A surface of short helices and loops, with aliphatic side chains scattered among polar and acidic ones, sets a binder two tasks. It must cover the nonpolar groups closely, and it must leave the polar groups with partners or with access to water. Here that surface belongs to an HMA domain-containing protein from Phytohabitans suffuscus, and the binder is a nanobody of 118 residues.

Target sequence: MPAAFSLTVAGMTTAFTAMDVVSIVENLPGVHRAQASVPAGRVVVDADPAGIDPHTLAAVLTTAGYPSLLEQP

Starting nanobody: QVQLQESGGGLVQPGGSLRLSCAASGSISSIIAIGWYRQVPGKERELVATIIKNGRTYFADSARGRFTISRGNAKNTVYLQMNNLKPEDTAVYYCWSLSYDSYLEITWGQGTQVTVSS

This is the structural model for those sequences.
């Protein structure tokens, strides 16, 4: 089964920043799609569990200027 | 850009150990994550282990408890120590890196063969 990972994402406060976050995440290996919620400050990432380390998701977003934390299930 | 060069593959008996090295060069200060994928012929590449900039490591279930990943003192080389190797660990092992400097860049090494057979 594909896995879904949720991240709390700071700085994603507009449609433009949400589109940027989604674009960054969807270019990573093993990621099928990402859905951002500006009101929740959250991104849900649908990914292949054998294709990406979920902590890499948080690290790349933080490096790109969106401090992020992987939420536990 | 980042360049990656693997070494350390080879033939080993079941239960044996092997250490893979991945030397990174170029824009290495922009690397967020580096690690290892492997590919069995006819299958897709699968993650084995990752180490991210802050030192956190991640292992696939098949590797957990048997493999370790570390960075060398100069921080431009990553090692995968593989212990208690099994025939199902036979694959081409690829070093992989993720870097971000204004844009996302993914780099793959050329691969090194690991064969576990008696």
């Amino acid at each position: 089964m594909p896995a879904a990972f949720s991240l709390t994402v700071a700085g994603m406060t507009t449609a433009f920043t949400a589109m940027d976050v989604v674009s960054i995440v969807e270019n990573l290996p093993g990621v099928h799609r990402a859905q951002a919620s500006v009101p929740a400050g959250r991104v849900v990432v649908d990914a292949d569990p054998a294709g990406i380390d979920p902590h890499t998701l948080a690290a790349v977003l933080t490096t790109a200027g969106y401090p992020s934390l992987l939420e536990q299930p | 850009q980042v360049q990656l060069q693997e070494s350390g593959g080879g033939l080993v008996q079941p239960g044996g150990s092997l250490r893979l090295s991945c030397a990174a060069s170029g824009s290495i200060s922009s690397i967020i994550a580096i690690g290892w994928y492997r590919q069995v012929p006819g299958k897709e590449r699968e993650l084995v282990a990752t180490i991210i900039k802050n030192g956190r490591t991640y292992f696939a279930d098949s590797a957990r408890g048997r493999f370790t990943i570390s960075r060398g003192n100069a921080k431009n080389t990553v090692y995968l120590q593989m212990n208690n190797l099994k025939p199902e660990d036979t694959a081409v092992y690829y070093c992989w890196s993720l870097s971000y400097d204004s844009y996302l860049e993914i780099t793959w090494g050329q691969g090194t063969q690991v064969t576990v057979s008696s």

Every structure and outcome below is computed, and none comes from a measurement. Numbering runs sequentially along each chain, without an antibody scheme, and residues belong to the nanobody unless marked as the target's.

## Trial 1: positions 33 and 100

Changing A to V at position 33 in CDR1 and Y to K at position 100 in CDR3 improves the modelled interface. A33 only grazes target T56, whereas the larger valine packs against it. K100 lies against target T63 and A64, as the tyrosine did. Elsewhere, framework E44 no longer sits near the like charge of target D48, although L47 loses a backbone hydrogen bond to target A50. Neither change can be credited alone, and both carry forward.

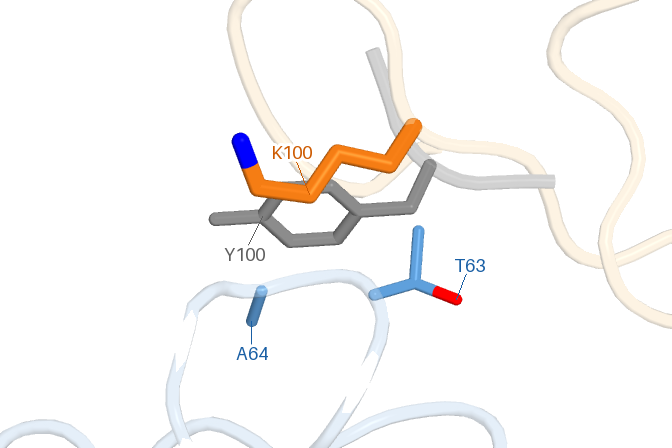
Y to K at position 100 beside target T63 and A64, with the old side chain gray, the new one orange and target residues blue. The close-ups each come from a single predicted structure, whose polar contacts are dashed; some don't hold up in repeat predictions, and the text doesn't count them.

## Trial 2: position 58

Y to T at position 58, in CDR2, is predicted to be strongly deleterious. Y58 packs against target I52, D53 and P54 and hydrogen-bonds to the backbone of target P49. The variant cannot be placed reliably, perhaps because threonine is too short to reach that loop in this pose.

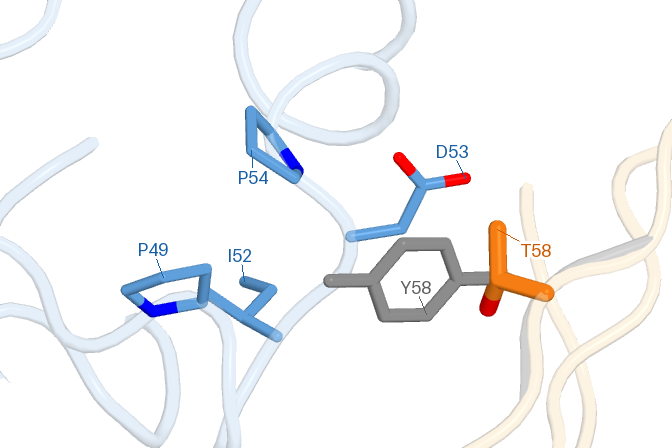
Y to T at position 58, overlaid on the earlier pose with target P49, I52, D53 and P54.

## Trial 3: position 106

With I to L at position 106, in CDR3, the design comes out far behind in the prediction. I106 only brushes target N27, yet its isomer leaves the binding mode uncertain. So slight a contact does not explain the loss.

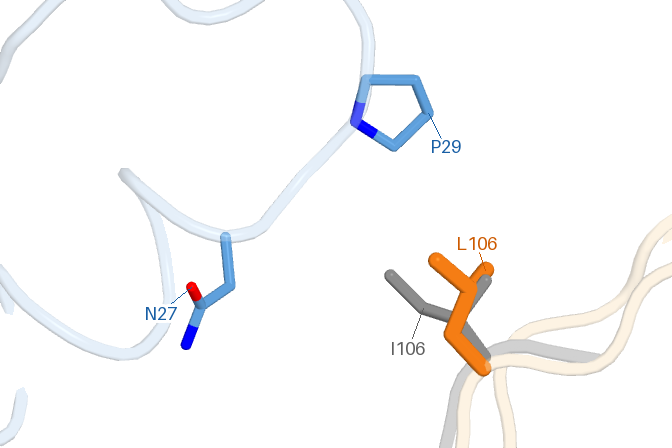
I to L at position 106, overlaid on the earlier pose with target N27 and P29.

## Trial 4: positions 58, 102 and 104

This trial combines Y to T at position 58, S to Y at position 102 and L to P at position 104. The modelled interface deteriorates sharply, and no dependable pose emerges. Beforehand, S102 has no lasting contact, while its CDR3 neighbor L104 rests on target I24 and V60. Since T58 alone is already costly, the CDR3 changes cannot be judged here.

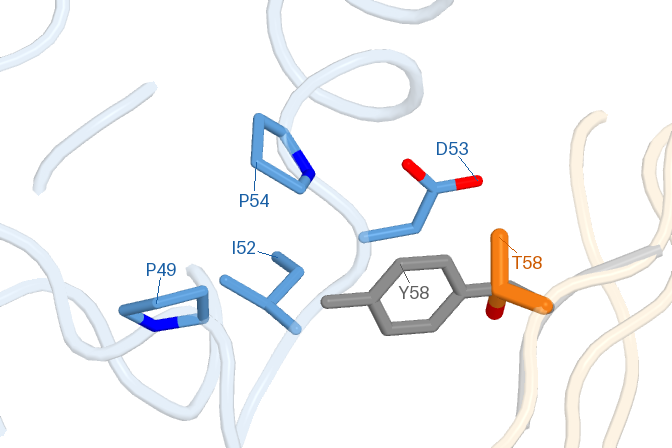
Y to T at position 58, superposed on the earlier pose near target P49, I52, D53 and P54.

## Trial 5: positions 52 and 104

I to V at position 52, in CDR2, together with L to G at position 104 is predicted to destabilize the complex greatly. Valine shortens a side chain that meets target H55, and glycine removes the one covering target I24 and V60. Lost packing or a looser CDR3 may be why the variant has no clear placement.

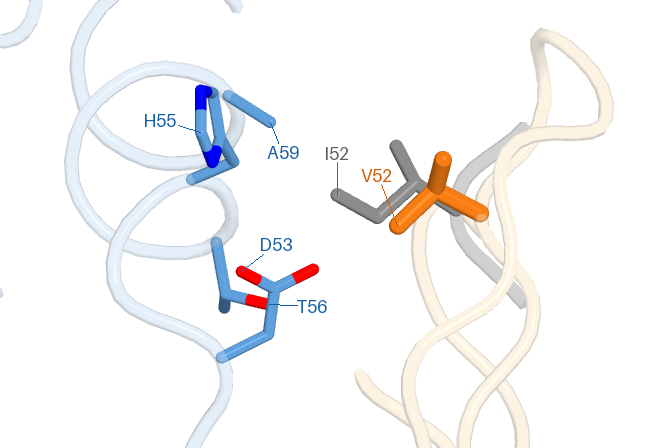
I to V at position 52, overlaid on the earlier pose with target D53, H55, T56 and A59.

## Trial 6: positions 52, 56 and 98

The changes are I to V at position 52, R to A at position 56 and L to S at position 98, and the variant falls far behind in the prediction. In the best design so far, R56 of CDR2 forms a salt bridge with target D53 and a hydrogen bond with target H55, while L98 of CDR3 covers target L28 and V60. The smaller replacements probably sacrifice both polar and nonpolar contacts, but no trustworthy pose confirms this.

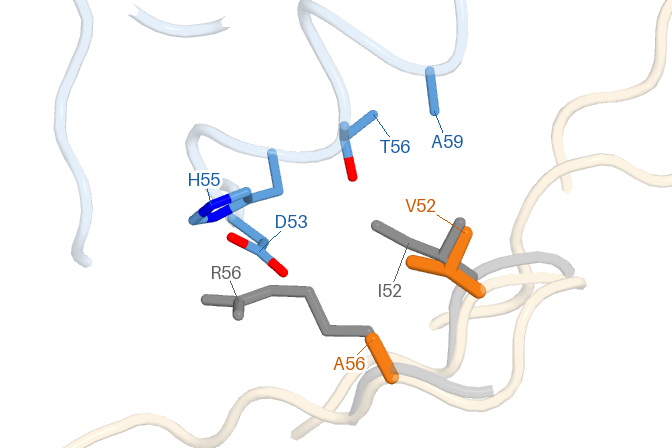
I to V at position 52 and R to A at position 56, overlaid on the earlier pose with target D53, H55, T56 and A59.

## Trial 7: positions 33, 56 and 58

V to A at position 33, R to D at position 56 and Y to F at position 58 are jointly predicted to be highly deleterious. They trim the side chain touching target T56, put an acid where arginine paired with target D53, and remove the tyrosine hydroxyl. Charge repulsion may contribute in this arrangement, although the variant's own pose is unresolved.

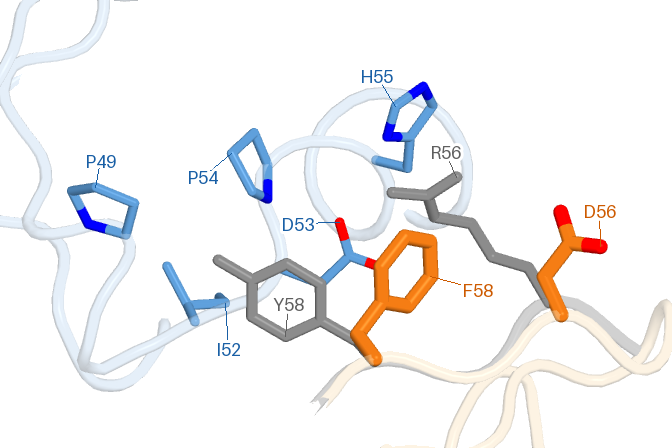
Y to F at position 58 and R to D at position 56, overlaid on the earlier pose near target P49, D53 and H55.

## Trial 8: positions 104 and 106

When L to P at position 104 accompanies I to L at position 106, the modelled interface deteriorates severely. Proline restricts the backbone and replaces the leucine lying on target I24 and V60. No convincing pose results, but L106 alone has that effect too, so the proline's share is unknown.

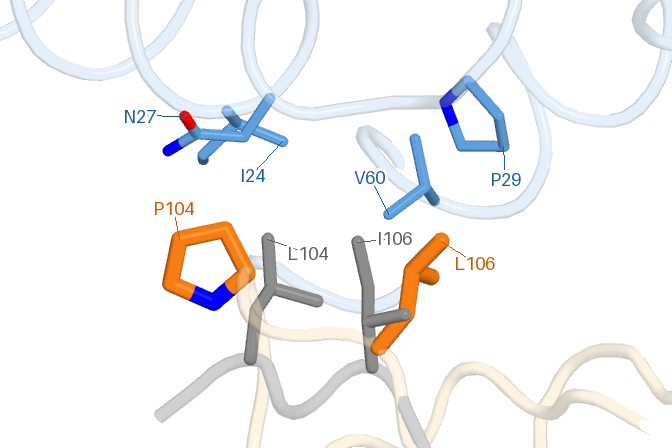
L to P at position 104 and I to L at position 106, overlaid on the earlier pose with target I24, N27, P29 and V60.

## Trial 9: position 58

On its own, Y to F at position 58 is predicted to destabilize the complex. The pose is again uncertain, though the penalty is smaller than with threonine. This suggests that both parts of Y58 matter in the current arrangement: the ring against target I52, D53 and P54, and the hydroxyl that presumably bonds to target P49.

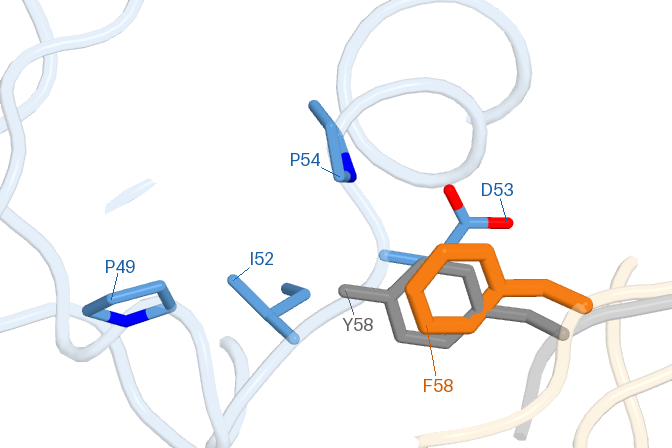
Y to F at position 58 beside target P49, I52, D53 and P54.

## Trial 10: positions 102, 104 and 106

With S to Y at position 102, L to P at position 104 and I to L at position 106, the design comes out far ahead in the prediction. The nanobody shifts on the target. P104 lies against the helix bearing target S23, I24 and N27, L106 meets target P29, and Y102 just skims target F16 and D20. V33 moves from target T56 to target V60, and framework Y37 gains a hydrogen bond to the backbone of target P29.

Only Y102 separates this variant from that of trial 8, so it matters in this combination, although its faint contacts do not show why. The three changes plausibly cooperate to favor the new pose, and all carry forward.

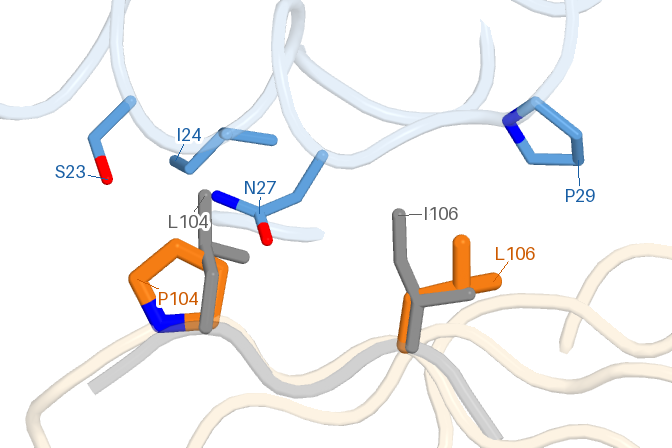
L to P at position 104 and I to L at position 106 near target S23, I24, N27 and P29, with the old binder laid onto the new pose.

## Trial 11: position 58

Y to T at position 58 is now predicted to be neutral. In the shifted pose, Y58 lies along target D53, H55, T56 and A59, without its bond to target P49. Threonine hydrogen-bonds to target T56 while T50 loses its own bond there, apparently an even exchange. The contrast with trial 2 shows how a change depends on its background. Y58 stays.

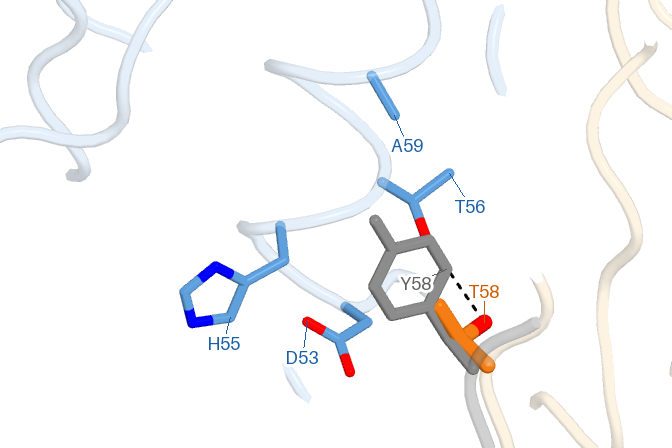
Y to T at position 58 beside target D53, H55, T56 and A59.

## Trial 12: positions 100, 104 and 106

Combining K to Y at position 100, P to A at position 104 and L to I at position 106 is predicted to destabilize the complex strongly. In the best design so far, K100 forms a salt bridge with target D20 and leans on target I24. The pose shifts in the variant, and the uncharged Y100 sits on target T63 and A64 instead. A104 keeps none of proline's helix contacts, while I106 still reaches target P29. The losses at positions 100 and 104 are likely causes, though neither is isolated.

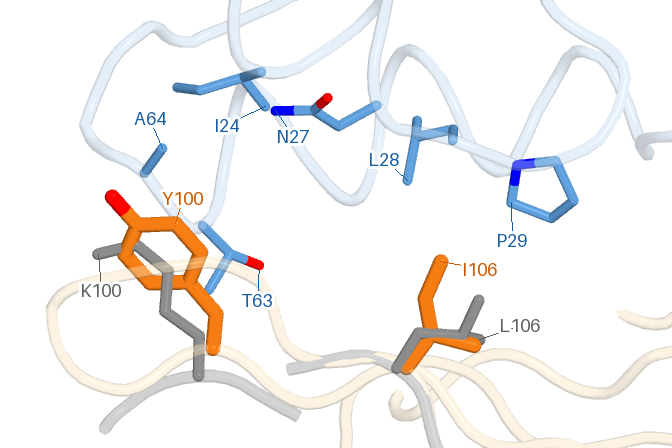
K to Y at position 100 and L to I at position 106 near target I24, P29, T63 and A64, with the old binder laid onto the new pose.

## Trial 13: position 58

Y to S at position 58 comes out about level in the prediction and is not kept. Serine gives up the ring's packing but hydrogen-bonds to target D53. As with threonine, I52 gains contact with target T63 and T50 loses its bond to target T56. In this pose, a small hydroxyl side chain seems an adequate substitute.

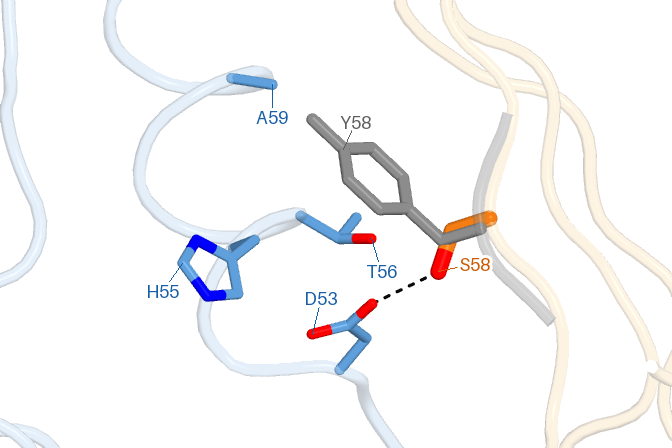
Y to S at position 58 beside target D53, H55, T56 and A59.

## Trial 14: position 56

R to D at position 56 is predicted to be beneficial, and it carries forward. R56 no longer pairs with target D53 in the shifted pose, so there is no salt bridge to lose. Neither side chain touches the target consistently, and the contacts leave the gain unexplained.

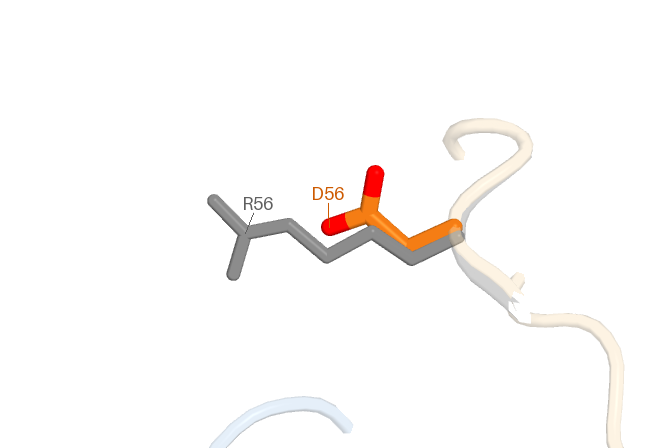
R to D at position 56, with no target residue near enough to be drawn.

## Trial 15: positions 32 and 52

After I to P at position 32 and I to V at position 52, the modelled interface deteriorates greatly. I32 of CDR1 covers target V60 and T63, whereas proline scarcely reaches the latter. V52 retains the contact with target A59, but T50 loses its hydrogen bond to target T56. Lost packing at position 32 is a reasonable explanation, although valine may share the blame.

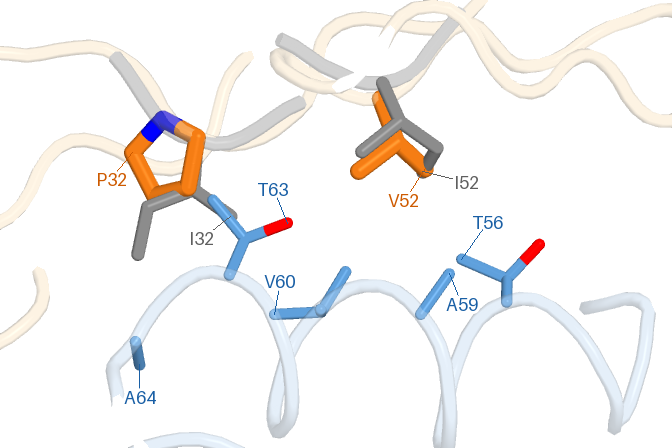
I to V at position 52 and I to P at position 32 beside target T56, A59, V60 and T63.

## Trial 16: position 100

K to R at position 100 leaves the modelled interface essentially unchanged. Arginine reproduces both the salt bridge with target D20 and the packing against target I24, suggesting that either long, positive side chain serves. K100 stays.

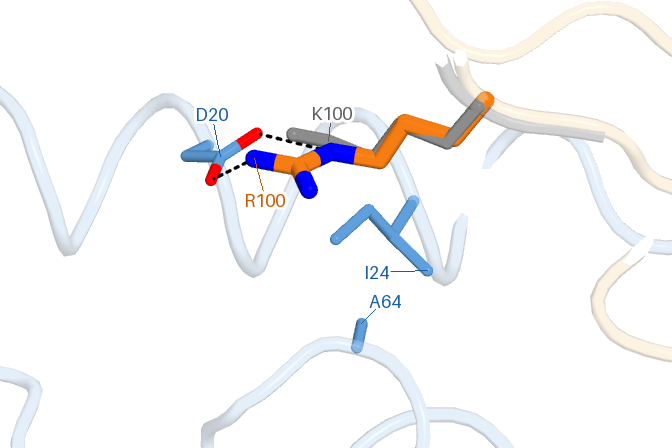
K to R at position 100 beside target D20, I24 and A64.

## Trial 17: position 52

I to F at position 52 is predicted to be strongly deleterious. The ring keeps contact with target A59 and extends to target V60, but I32 loses that same partner. Y37 also loses its hydrogen bond to target P29, and L47 its packing against target G51. The added bulk probably disturbs the fit across the interface.

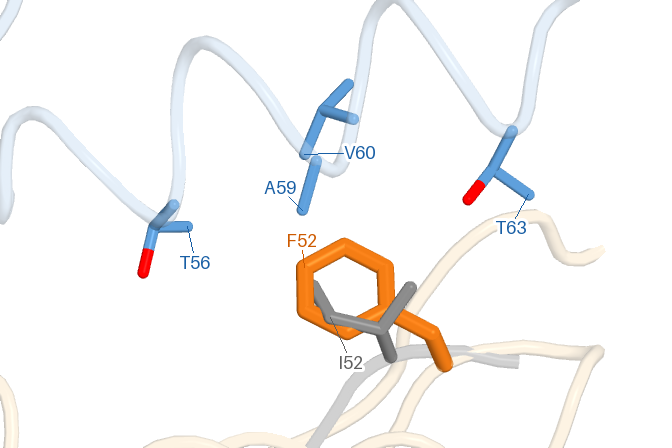
I to F at position 52 beside target T56, A59, V60 and T63.

## The resulting design

The best design overall comes from trial 14 and is far ahead of the start in the prediction. It carries V33, D56, K100, Y102, P104 and L106, and its interface is modelled with confidence.

Final sequence: QVQLQESGGGLVQPGGSLRLSCAASGSISSIIVIGWYRQVPGKERELVATIIKNGDTYFADSARGRFTISRGNAKNTVYLQMNNLKPEDTAVYYCWSLSKDYYPELTWGQGTQVTVSS

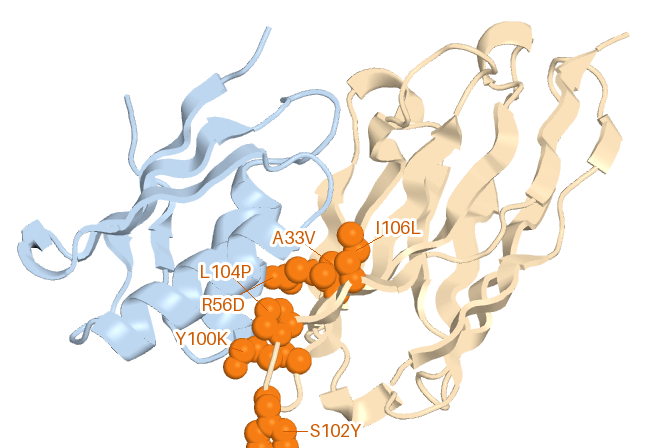
The final complex, with the target pale blue, the binder pale orange and side chains that differ from the start as orange spheres.

## What the predictions favor

The predictions favor aliphatic side chains of moderate size at positions 32, 33 and 52, against target A59, V60 and T63. Along the other helix, they favor lysine or arginine at position 100 to pair with target D20, and P104 against target S23, I24 and N27, in combination with Y102 and L106. W96, L98, L106 and W108 supply nonpolar cover for target L28 and P29. Framework Y37 and L47 hydrogen-bond to the target's loop backbones, and T50 to target T56, though these three are never varied.

In the final pose, position 58 accepts tyrosine, threonine or serine, and position 56 does better with aspartate than arginine. The models argue against phenylalanine at position 52, and against combinations that strip the packing at positions 32 or 104 or the charge at position 100.